# Side-chain changes in a minibinder for a MIP18 family-like protein

The target is a MIP18 family-like domain-containing protein from Alphaproteobacteria, possibly just one domain of it. Its site combines an exposed strand edge with neighboring helices and loops, many of them acidic.

Target sequence: MSESTPDKEMPVIDTSPEISKDISGNLADDASVSDAPAESAEQPAASEMSPEMHALTDEIVGALKSVYDPEIPVDIYELGLIYRVEVTDDRDVNIDMTLTAPGCPVAEQMPVWVQDAVSALDGIGDVKVNMVFEPPWEPSRMTDEARVALNMF

Starting binder, 86 residues: GPPSYYLSDYEIEEIYRKAKELLEEKGGIASKVELEIEQEKGRLIFKFRFRSKKPTYYVIFFAYIANFDEKTLEKIIDRIVELYNQ

Co-folded model of the target and the binder:
Amino acid sequence: MSESTPDKEMPVIDTSPEISKDISGNLADDASVSDAPAESAEQPAASEMSPEMHALTDEIVGALKSVYDPEIPVDIYELGLIYRVEVTDDRDVNIDMTLTAPGCPVAEQMPVWVQDAVSALDGIGDVKVNMVFEPPWEPSRMTDEARVALNMF
Amino acid sequence: GPPSYYLSDYEIEEIYRKAKELLEEKGGIASKVELEIEQEKGRLIFKFRFRSKKPTYYVIFFAYIANFDEKTLEKIIDRIVELYNQ
């Protein structure tokens, strides 16, 4: 019950804008999708996923954060080089990622580093890394922390 | 100053509803796919899990709020429908 952050009650000052409260009228339609009305304790936008899936996600992200671009001293997750991660029930992992530039000299090496980092996690099956170049990477994909770290140049 | 790369709870709920609507329109699978949307440091993280199909897939997409639009959401949903029908 305690939404100590006032995200619901509202007319908080201008948290943000736009879109009035109309979405509450649409929640009813969406609720029918929850598929298990008796389990209706599931949704807000948070937590249909099991704790095991959250933990696995966190481990994969942690592994990705161990891999660094050799020219930019920021890990590839904070650089925004990871576009998609796909995990099967057998814990096989398929990753789409890119590079900061198409002619990067480590284009062949970085996917191997990513594969090795994720494969080292306990219980991971096969790991495949696909290099993709659409959409092209651009600096807006970096986190704010990464951009601050690079301003020293 | 940090850029305004974050969405309100309303905006995330609208994206969630649109995603579920697209799952139903494109694949008839809105009730078969669990979805959670998280926001982190200017990014949206879409986490999908297939509820009743085996093997069960868990698929994460990263999207950047600065570039997020309806076409990006449609591409994500197209991929999820494709995976569900494998």
């Amino acid at each position: 019950m305690s939404e100590s952050t006032p995200d619901k009650e509202m007319p908080v000052i201008d948290t943000s804008p736009e879109i009035s409260k109309d979405i509450s009228g649409n929640l009813a339609d969406d609720a029918s999708v929850s598929d298990a009305p008796a389990e209706s304790a599931e949704q807000p936008a948070a937590s249909e996923m099991s704790p095991e899936m959250h933990a696995l996600t966190d481990e994969i992200v942690g592994a990705l954060k161990s891999v660094y671009d050799p020219e930019i001293p920021v890990d590839i997750y904070e650089l925004g080089l990871i576009y998609r991660v796909e995990v099967t029930d057998d814990r096989d992992v398929n990753i789409d990622m890119t590079l900061t530039a198409p002619g990067c000299p480590v284009a062949e090496q970085m996917p191997v580093w990513v594969q090795d980092a994720v494969s080292a996690l306990d219980g991971i099956g096969d790991v495949k890394v696909n290099m993709v170049f659409e959409p092209p990477w651009e600096p807006s994909r970096m986190t704010d922390e990464a951009r601050v770290a690079l301003n020293m140049f | 100053g940090p850029p305004s790369y974050y969405l309100s709870d309303y905006e995330i709920e609208e994206i969630y509803r649109k995603a579920k609507e697209l799952l139903e329109e494109k694949g008839g699978i809105a009730s078969k796919v669990e979805l959670e949307i998280e926001q982190e440091k200017g990014r949206l993280i879409f986490k999908f899990r297939f509820r009743s199909k085996k093997p069960t897939y868990y698929v994460i997409f990263f999207a950047y709020i600065a570039n997020f639009d309806e076409k990006t959401l449609e591409k994500i949903i197209d991929r999820i429908v494709e995976l569900y029908n494998q």

Structures and binding effects here are computed predictions, with no experimental measurements behind them.

The binder's third strand pairs backbone to backbone with target Tyr83, Val85, Val87 and Asp89. Each round alters the incumbent, the best design so far, and only changes that beat it carry forward.

## Round 1: K41W

Binder Lys41, in a loop, forms salt bridges with target Glu78 and Glu145. What does tryptophan do here?

Result: The predicted effect is neutral. Trp41 rests against target Asp144 and Arg147, and this packing may offset the lost charge pairs.

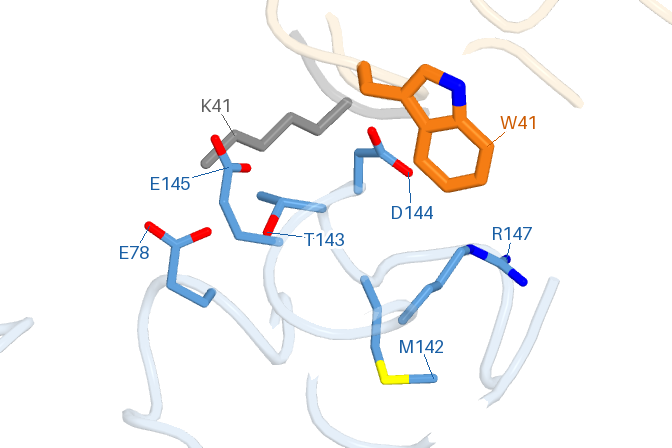
K41W near target Glu78, Asp144, Glu145 and Arg147, with the old side chain gray, the new one orange and target residues blue. Here and below, any dashes link polar atoms that lie close in one sampled model; only those that persist from model to model count as bonds in the text.

## Round 2: V59F

Binder Val59, on the pairing strand, touches target Glu86. How does phenylalanine compare?

Result: It is strongly disfavored by the calculation. No reliable binding pose emerges, perhaps because the ring crowds the paired strands.

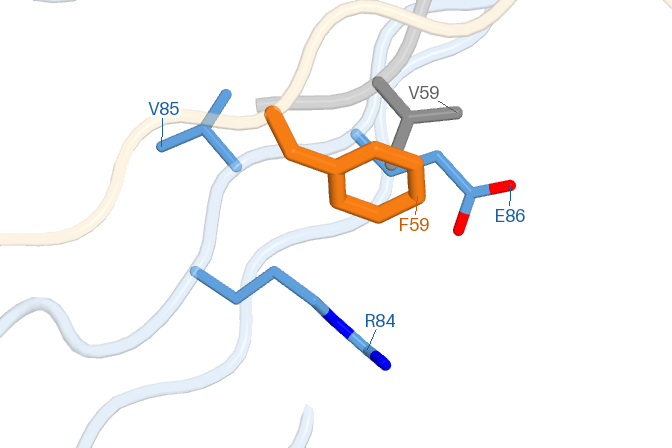
V59F beside target Arg84, Val85 and Glu86.

## Round 3: R43M

Binder Arg43, on the second strand, lies against target Tyr77 and hydrogen-bonds to the backbone of Tyr77 and Glu78. What happens with methionine?

Result: The two designs are level by the score. Met43 keeps the Tyr77 packing, suggesting that the lost hydrogen bonds add little.

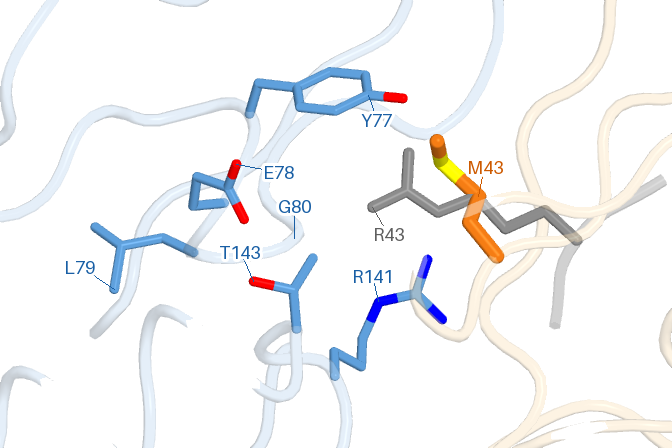
R43M near target Tyr77 and Glu78.

## Round 4: R49E

Binder Arg49, also on the second strand, leans on target Met49. How does reversing its charge play out?

Result: R49E comes out ahead in the prediction and joins the incumbent. Glu49 retains that contact and hydrogen-bonds to both the backbone and side chain of target Ser50, probably anchoring this loop.

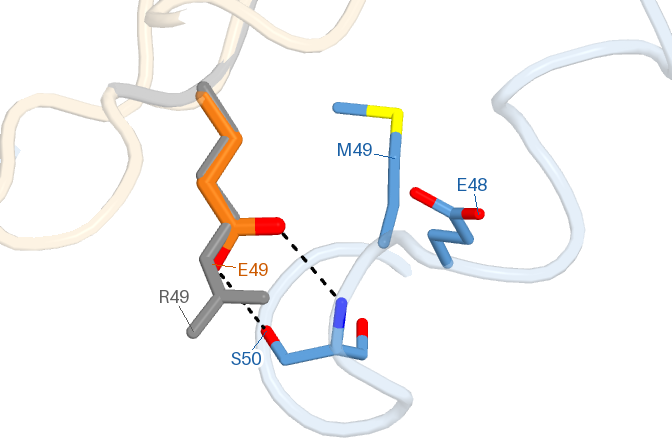
R49E near target Met49 and Ser50, with the old binder overlaid on the new pose.

## Round 5: I60F

Binder Ile60, on the pairing strand, nestles against target Met53, Thr57 and Val85. Does phenylalanine suit this spot?

Result: The predicted effect is negative. Phe60 preserves the backbone pairing but loses target Met53, so a flat ring seems to fit less well than a branched chain.

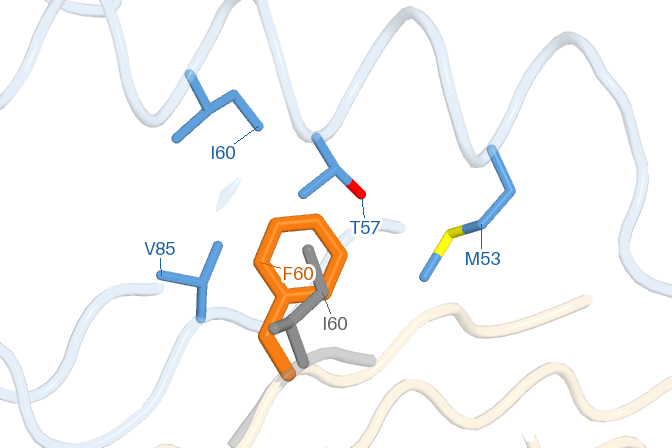
I60F among target Met53, Thr57 and Val85.

## Round 6: E49M

Binder Glu49 touches target Met49 and hydrogen-bonds to Ser50. What follows from a methionine here?

Result: The variant is inferior by the score. It still touches target Met49, but its nonpolar side chain gives up the Ser50 bonds, the likely cost.

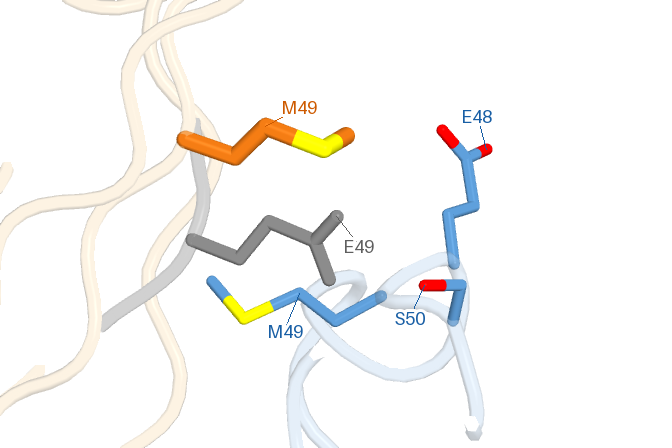
E49M beside target Met49 and Ser50.

## Round 7: E49R/E74D

Binder Glu49, partner of target Ser50, reverts to arginine, while Glu74, on the second helix without lasting target contact, becomes aspartate. How does the pair fare?

Result: It comes out behind in the prediction. Arg49 keeps only target Met49, and Asp74 stays off the interface. Losing Ser50 is consistent with round 4, though E74D may contribute.

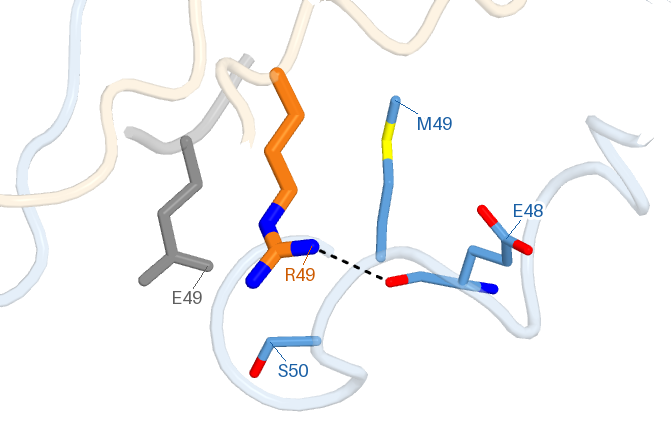
E49R near target Glu48, Met49 and Ser50.

## Round 8: E34K

Binder Glu34, on the first strand, sits against the like-charged target Glu48. What does lysine do?

Result: The calculation strongly favors E34K, which enters the incumbent. Lys34 lies along target Met49, and as the pose adjusts, binder Pro55 meets target Thr88. Relief of charge repulsion is the likely explanation.

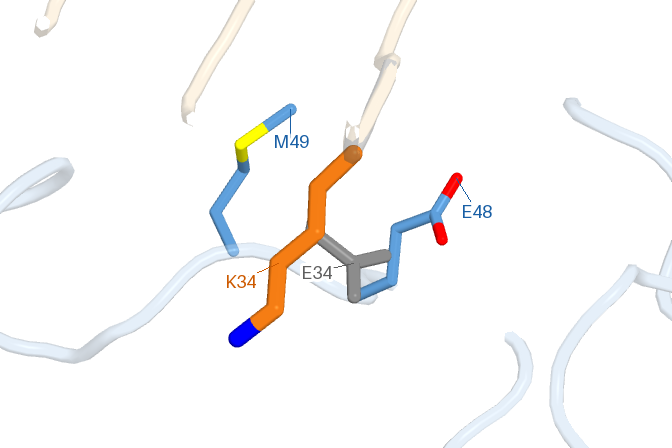
E34K near target Glu48 and Met49, with the old binder overlaid on the new pose.

## Round 9: K47N/E49N

On the binder's second strand, Lys47 touches target Met53 and Glu49 bonds to target Ser50. What if both become asparagine?

Result: The predicted effect is negative. Asn47 has no lasting contact, and Asn49 only grazes target Met49. Both may be too short, though their effects cannot be separated.

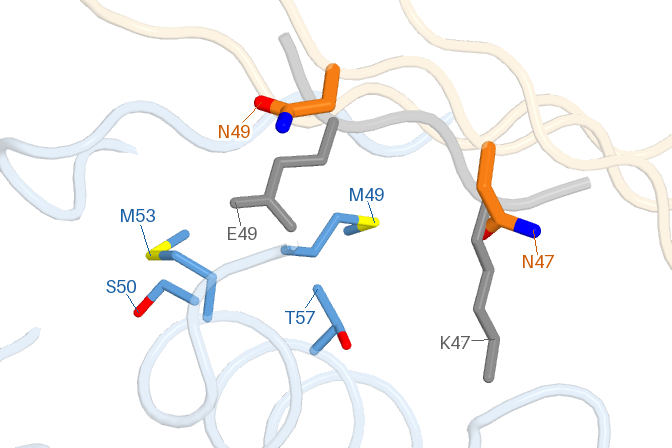
K47N/E49N near target Met49, Ser50 and Met53.

## Round 10: E49H

Can histidine, another polar residue, take over binder Glu49's hydrogen bonds to target Ser50?

Result: E49H is disfavored by the calculation. His49 merely brushes target Met49 and makes no Ser50 bonds, suggesting that polarity alone is insufficient.

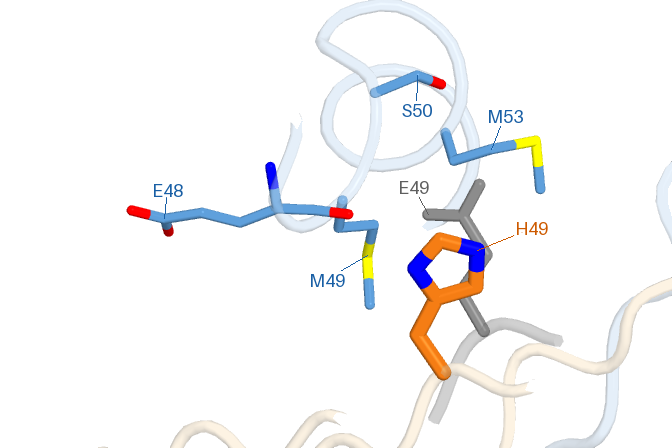
E49H near target Met49, Ser50 and Met53.

## Round 11: R79E

Binder Arg79, on the second helix, forms a salt bridge with target Glu86 but lies against positively charged Arg84. How does glutamate compare?

Result: The prediction is essentially a tie. Glu79 pairs with target Arg84 instead, apparently trading one salt bridge for another of similar worth.

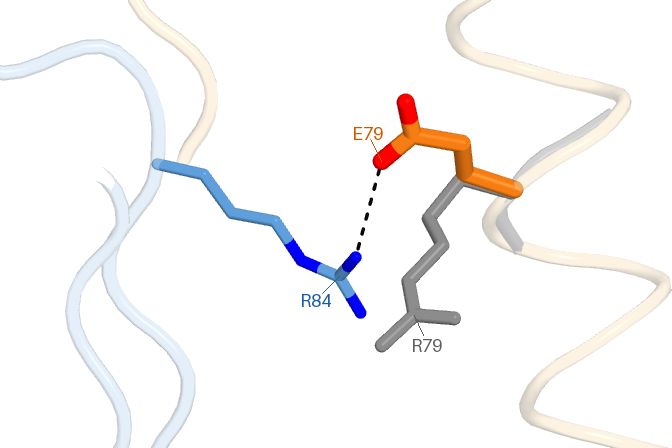
R79E beside target Arg84, with the old binder overlaid on the new pose.

## Round 12: F61R

Binder Phe61, on the pairing strand, rests on target Arg84. What is the effect of arginine here?

Result: The variant is far inferior by the score, and its binding pose is uncertain. Replacing aromatic packing with a positive charge beside target Arg84 plausibly causes repulsion.

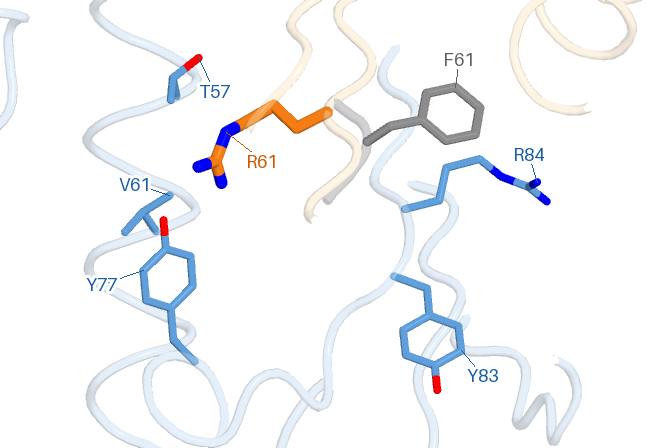
F61R near target Tyr83 and Arg84, with the variant overlaid on the earlier design's pose.

## Round 13: Q39W/E49N

Binder Gln39, on the first strand without lasting target contact, becomes tryptophan, and Glu49, bonded to target Ser50, becomes asparagine. Where does this combination land?

Result: It comes out behind in the prediction. Trp39 finds no partner, while Asn49 touches target Met49 and bonds to the Glu48 backbone. Losing Ser50 is a plausible cause, but neither change is isolated.

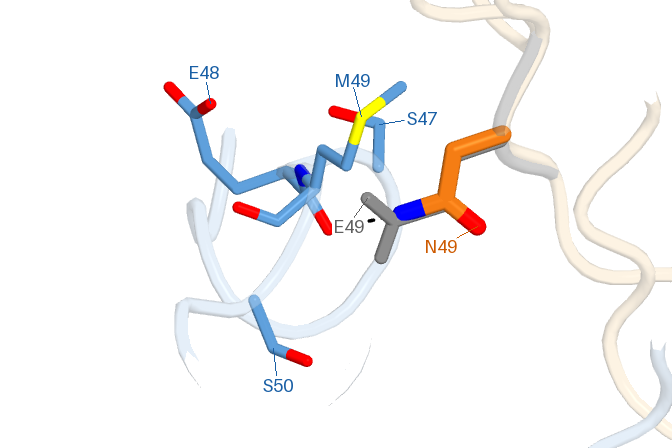
E49N near target Glu48, Met49 and Ser50, with the old binder overlaid on the new pose.

## Round 14: E49D

Aspartate carries the same charge as binder Glu49 on a chain one carbon shorter. How does it fare opposite target Ser50?

Result: The predicted effect is strongly negative. Asp49 touches target Met49 but misses Ser50, and binder Thr56 loses a hydrogen bond to target Asp89. Reach evidently matters, beyond charge alone.

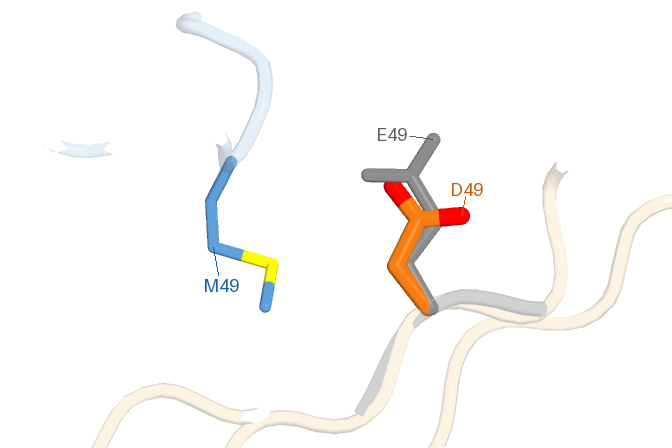
E49D beside target Met49, with the old binder overlaid on the new pose.

## Round 15: R43Q/V59I

Binder Arg43 packs and hydrogen-bonds with target Tyr77, while Val59 touches target Glu86. What do glutamine and isoleucine do together?

Result: The calculation disfavors the pair. Gln43 leaves Tyr77 for target Thr143, and Ile59 adds contact with target Arg84. Either the lost Tyr77 packing or extra bulk at binder position 59 could be responsible.

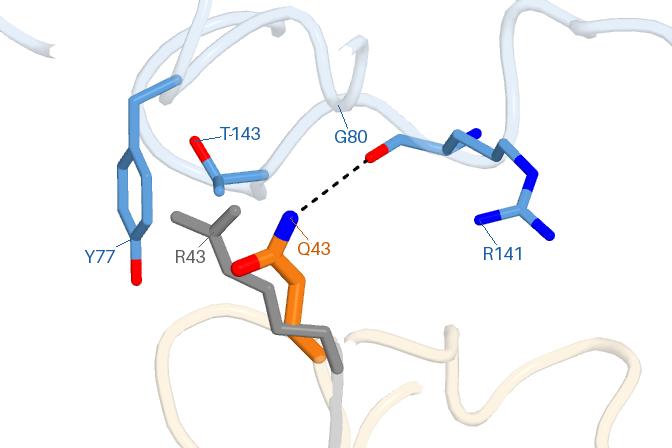
R43Q near target Tyr77 and Thr143, with the old binder overlaid on the new pose.

## Round 16: Y16G/L83V

Binder Tyr16, on the first helix, has no lasting target contact, and Leu83, on the second, touches target Glu86. What if both shrink?

Result: The variant comes out far behind in the prediction. Gly16 makes no contact, and Val83 scarcely reaches Glu86. Glycine and valine are poorer helix formers, so either might unsettle the binder's fold.

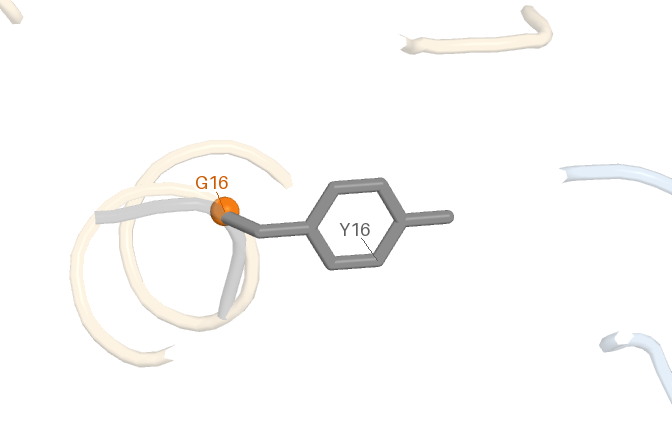
Y16G, with the old binder overlaid on the new pose and no target residue close enough to draw.

## Round 17: S31P/Y64P

Binder Ser31 sits in a loop without lasting target contact, and Tyr64, on the pairing strand, touches target Arg141. How do two prolines fare?

Result: The pair is superior by the score and joins the incumbent. Pro31 stays off the interface, Pro64 meets target Ser140 and Arg141, and binder Asn67 hydrogen-bonds to target Glu138. Backbone stiffening may help, but neither proline can be credited alone.

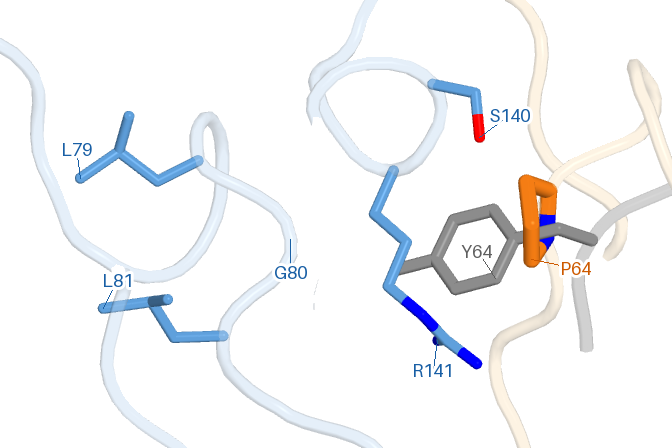
Y64P near target Ser140 and Arg141.

## Round 18: E40F

Binder Glu40, on the first strand, hydrogen-bonds to target Tyr77. What does phenylalanine do?

Result: The calculation shows no clear preference. Phe40 has no lasting contact, but binder Arg43 gains bonds to the backbone of target Glu78 and Arg141, possibly compensating.

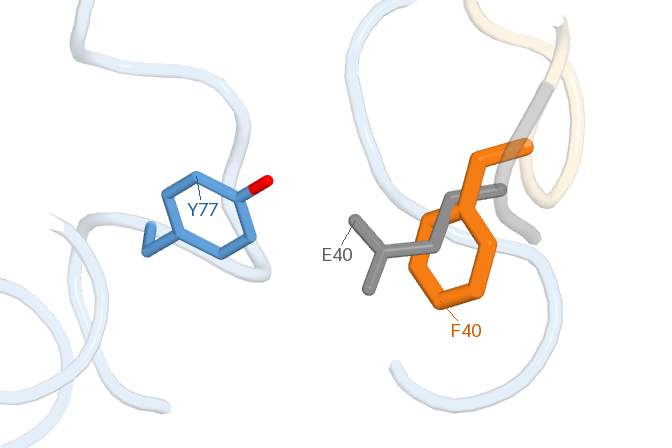
E40F near target Tyr77.

## Round 19: Y58T

Binder Tyr58, on the pairing strand, hydrogen-bonds to target Glu52 and packs against Met53, Leu56 and Val87 through Asp89. How does threonine, a good strand former, compare?

Result: The predicted effect is strongly negative. Thr58 retains only the backbone pairing with target Val87. The large ring probably ties the target's helix and strand into one binding surface, which threonine cannot span.

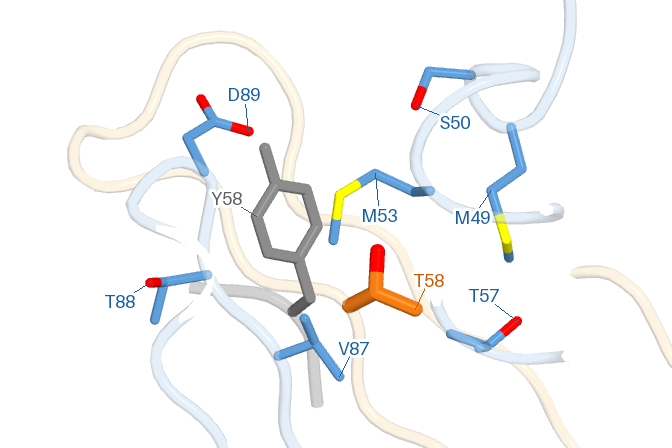
Y58T near target Met53, Val87, Thr88 and Asp89.

## The resulting design

The best design carries S31P/E34K/R49E/Y64P. It is far superior to the start by the score, and its interface is modelled with confidence.

Final sequence: GPPSYYLSDYEIEEIYRKAKELLEEKGGIAPKVKLEIEQEKGRLIFKFEFRSKKPTYYVIFFAPIANFDEKTLEKIIDRIVELYNQ

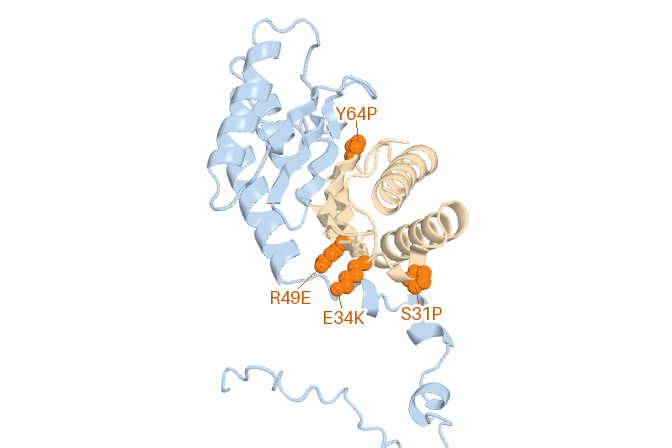
The whole final complex, with the target pale blue, the binder pale orange and side chains that differ from the start as orange spheres.

## What this target wants from a binder

The predictions favor a binder strand paired with the target's exposed edge, carrying a large aromatic at position 58 (tyrosine), compact valine at 59, branched isoleucine at 60 and phenylalanine at 61 against target Arg84.

Beside the target's Glu48–Ser50 loop, they favor lysine over glutamate at binder position 34, and glutamate at 49, the only residue tried there that bonds to target Ser50. Prolines at binder positions 31 and 64 are favored as a pair, while 40, 41, 43 and 79 each tolerate the single change tested.

The calculations argue against shrinking binder Tyr58, placing rings at 59 or 60, shortening Glu49, trimming Tyr16 and Leu83 together, or setting like charges against target Glu48 or, from position 61, against target Arg84.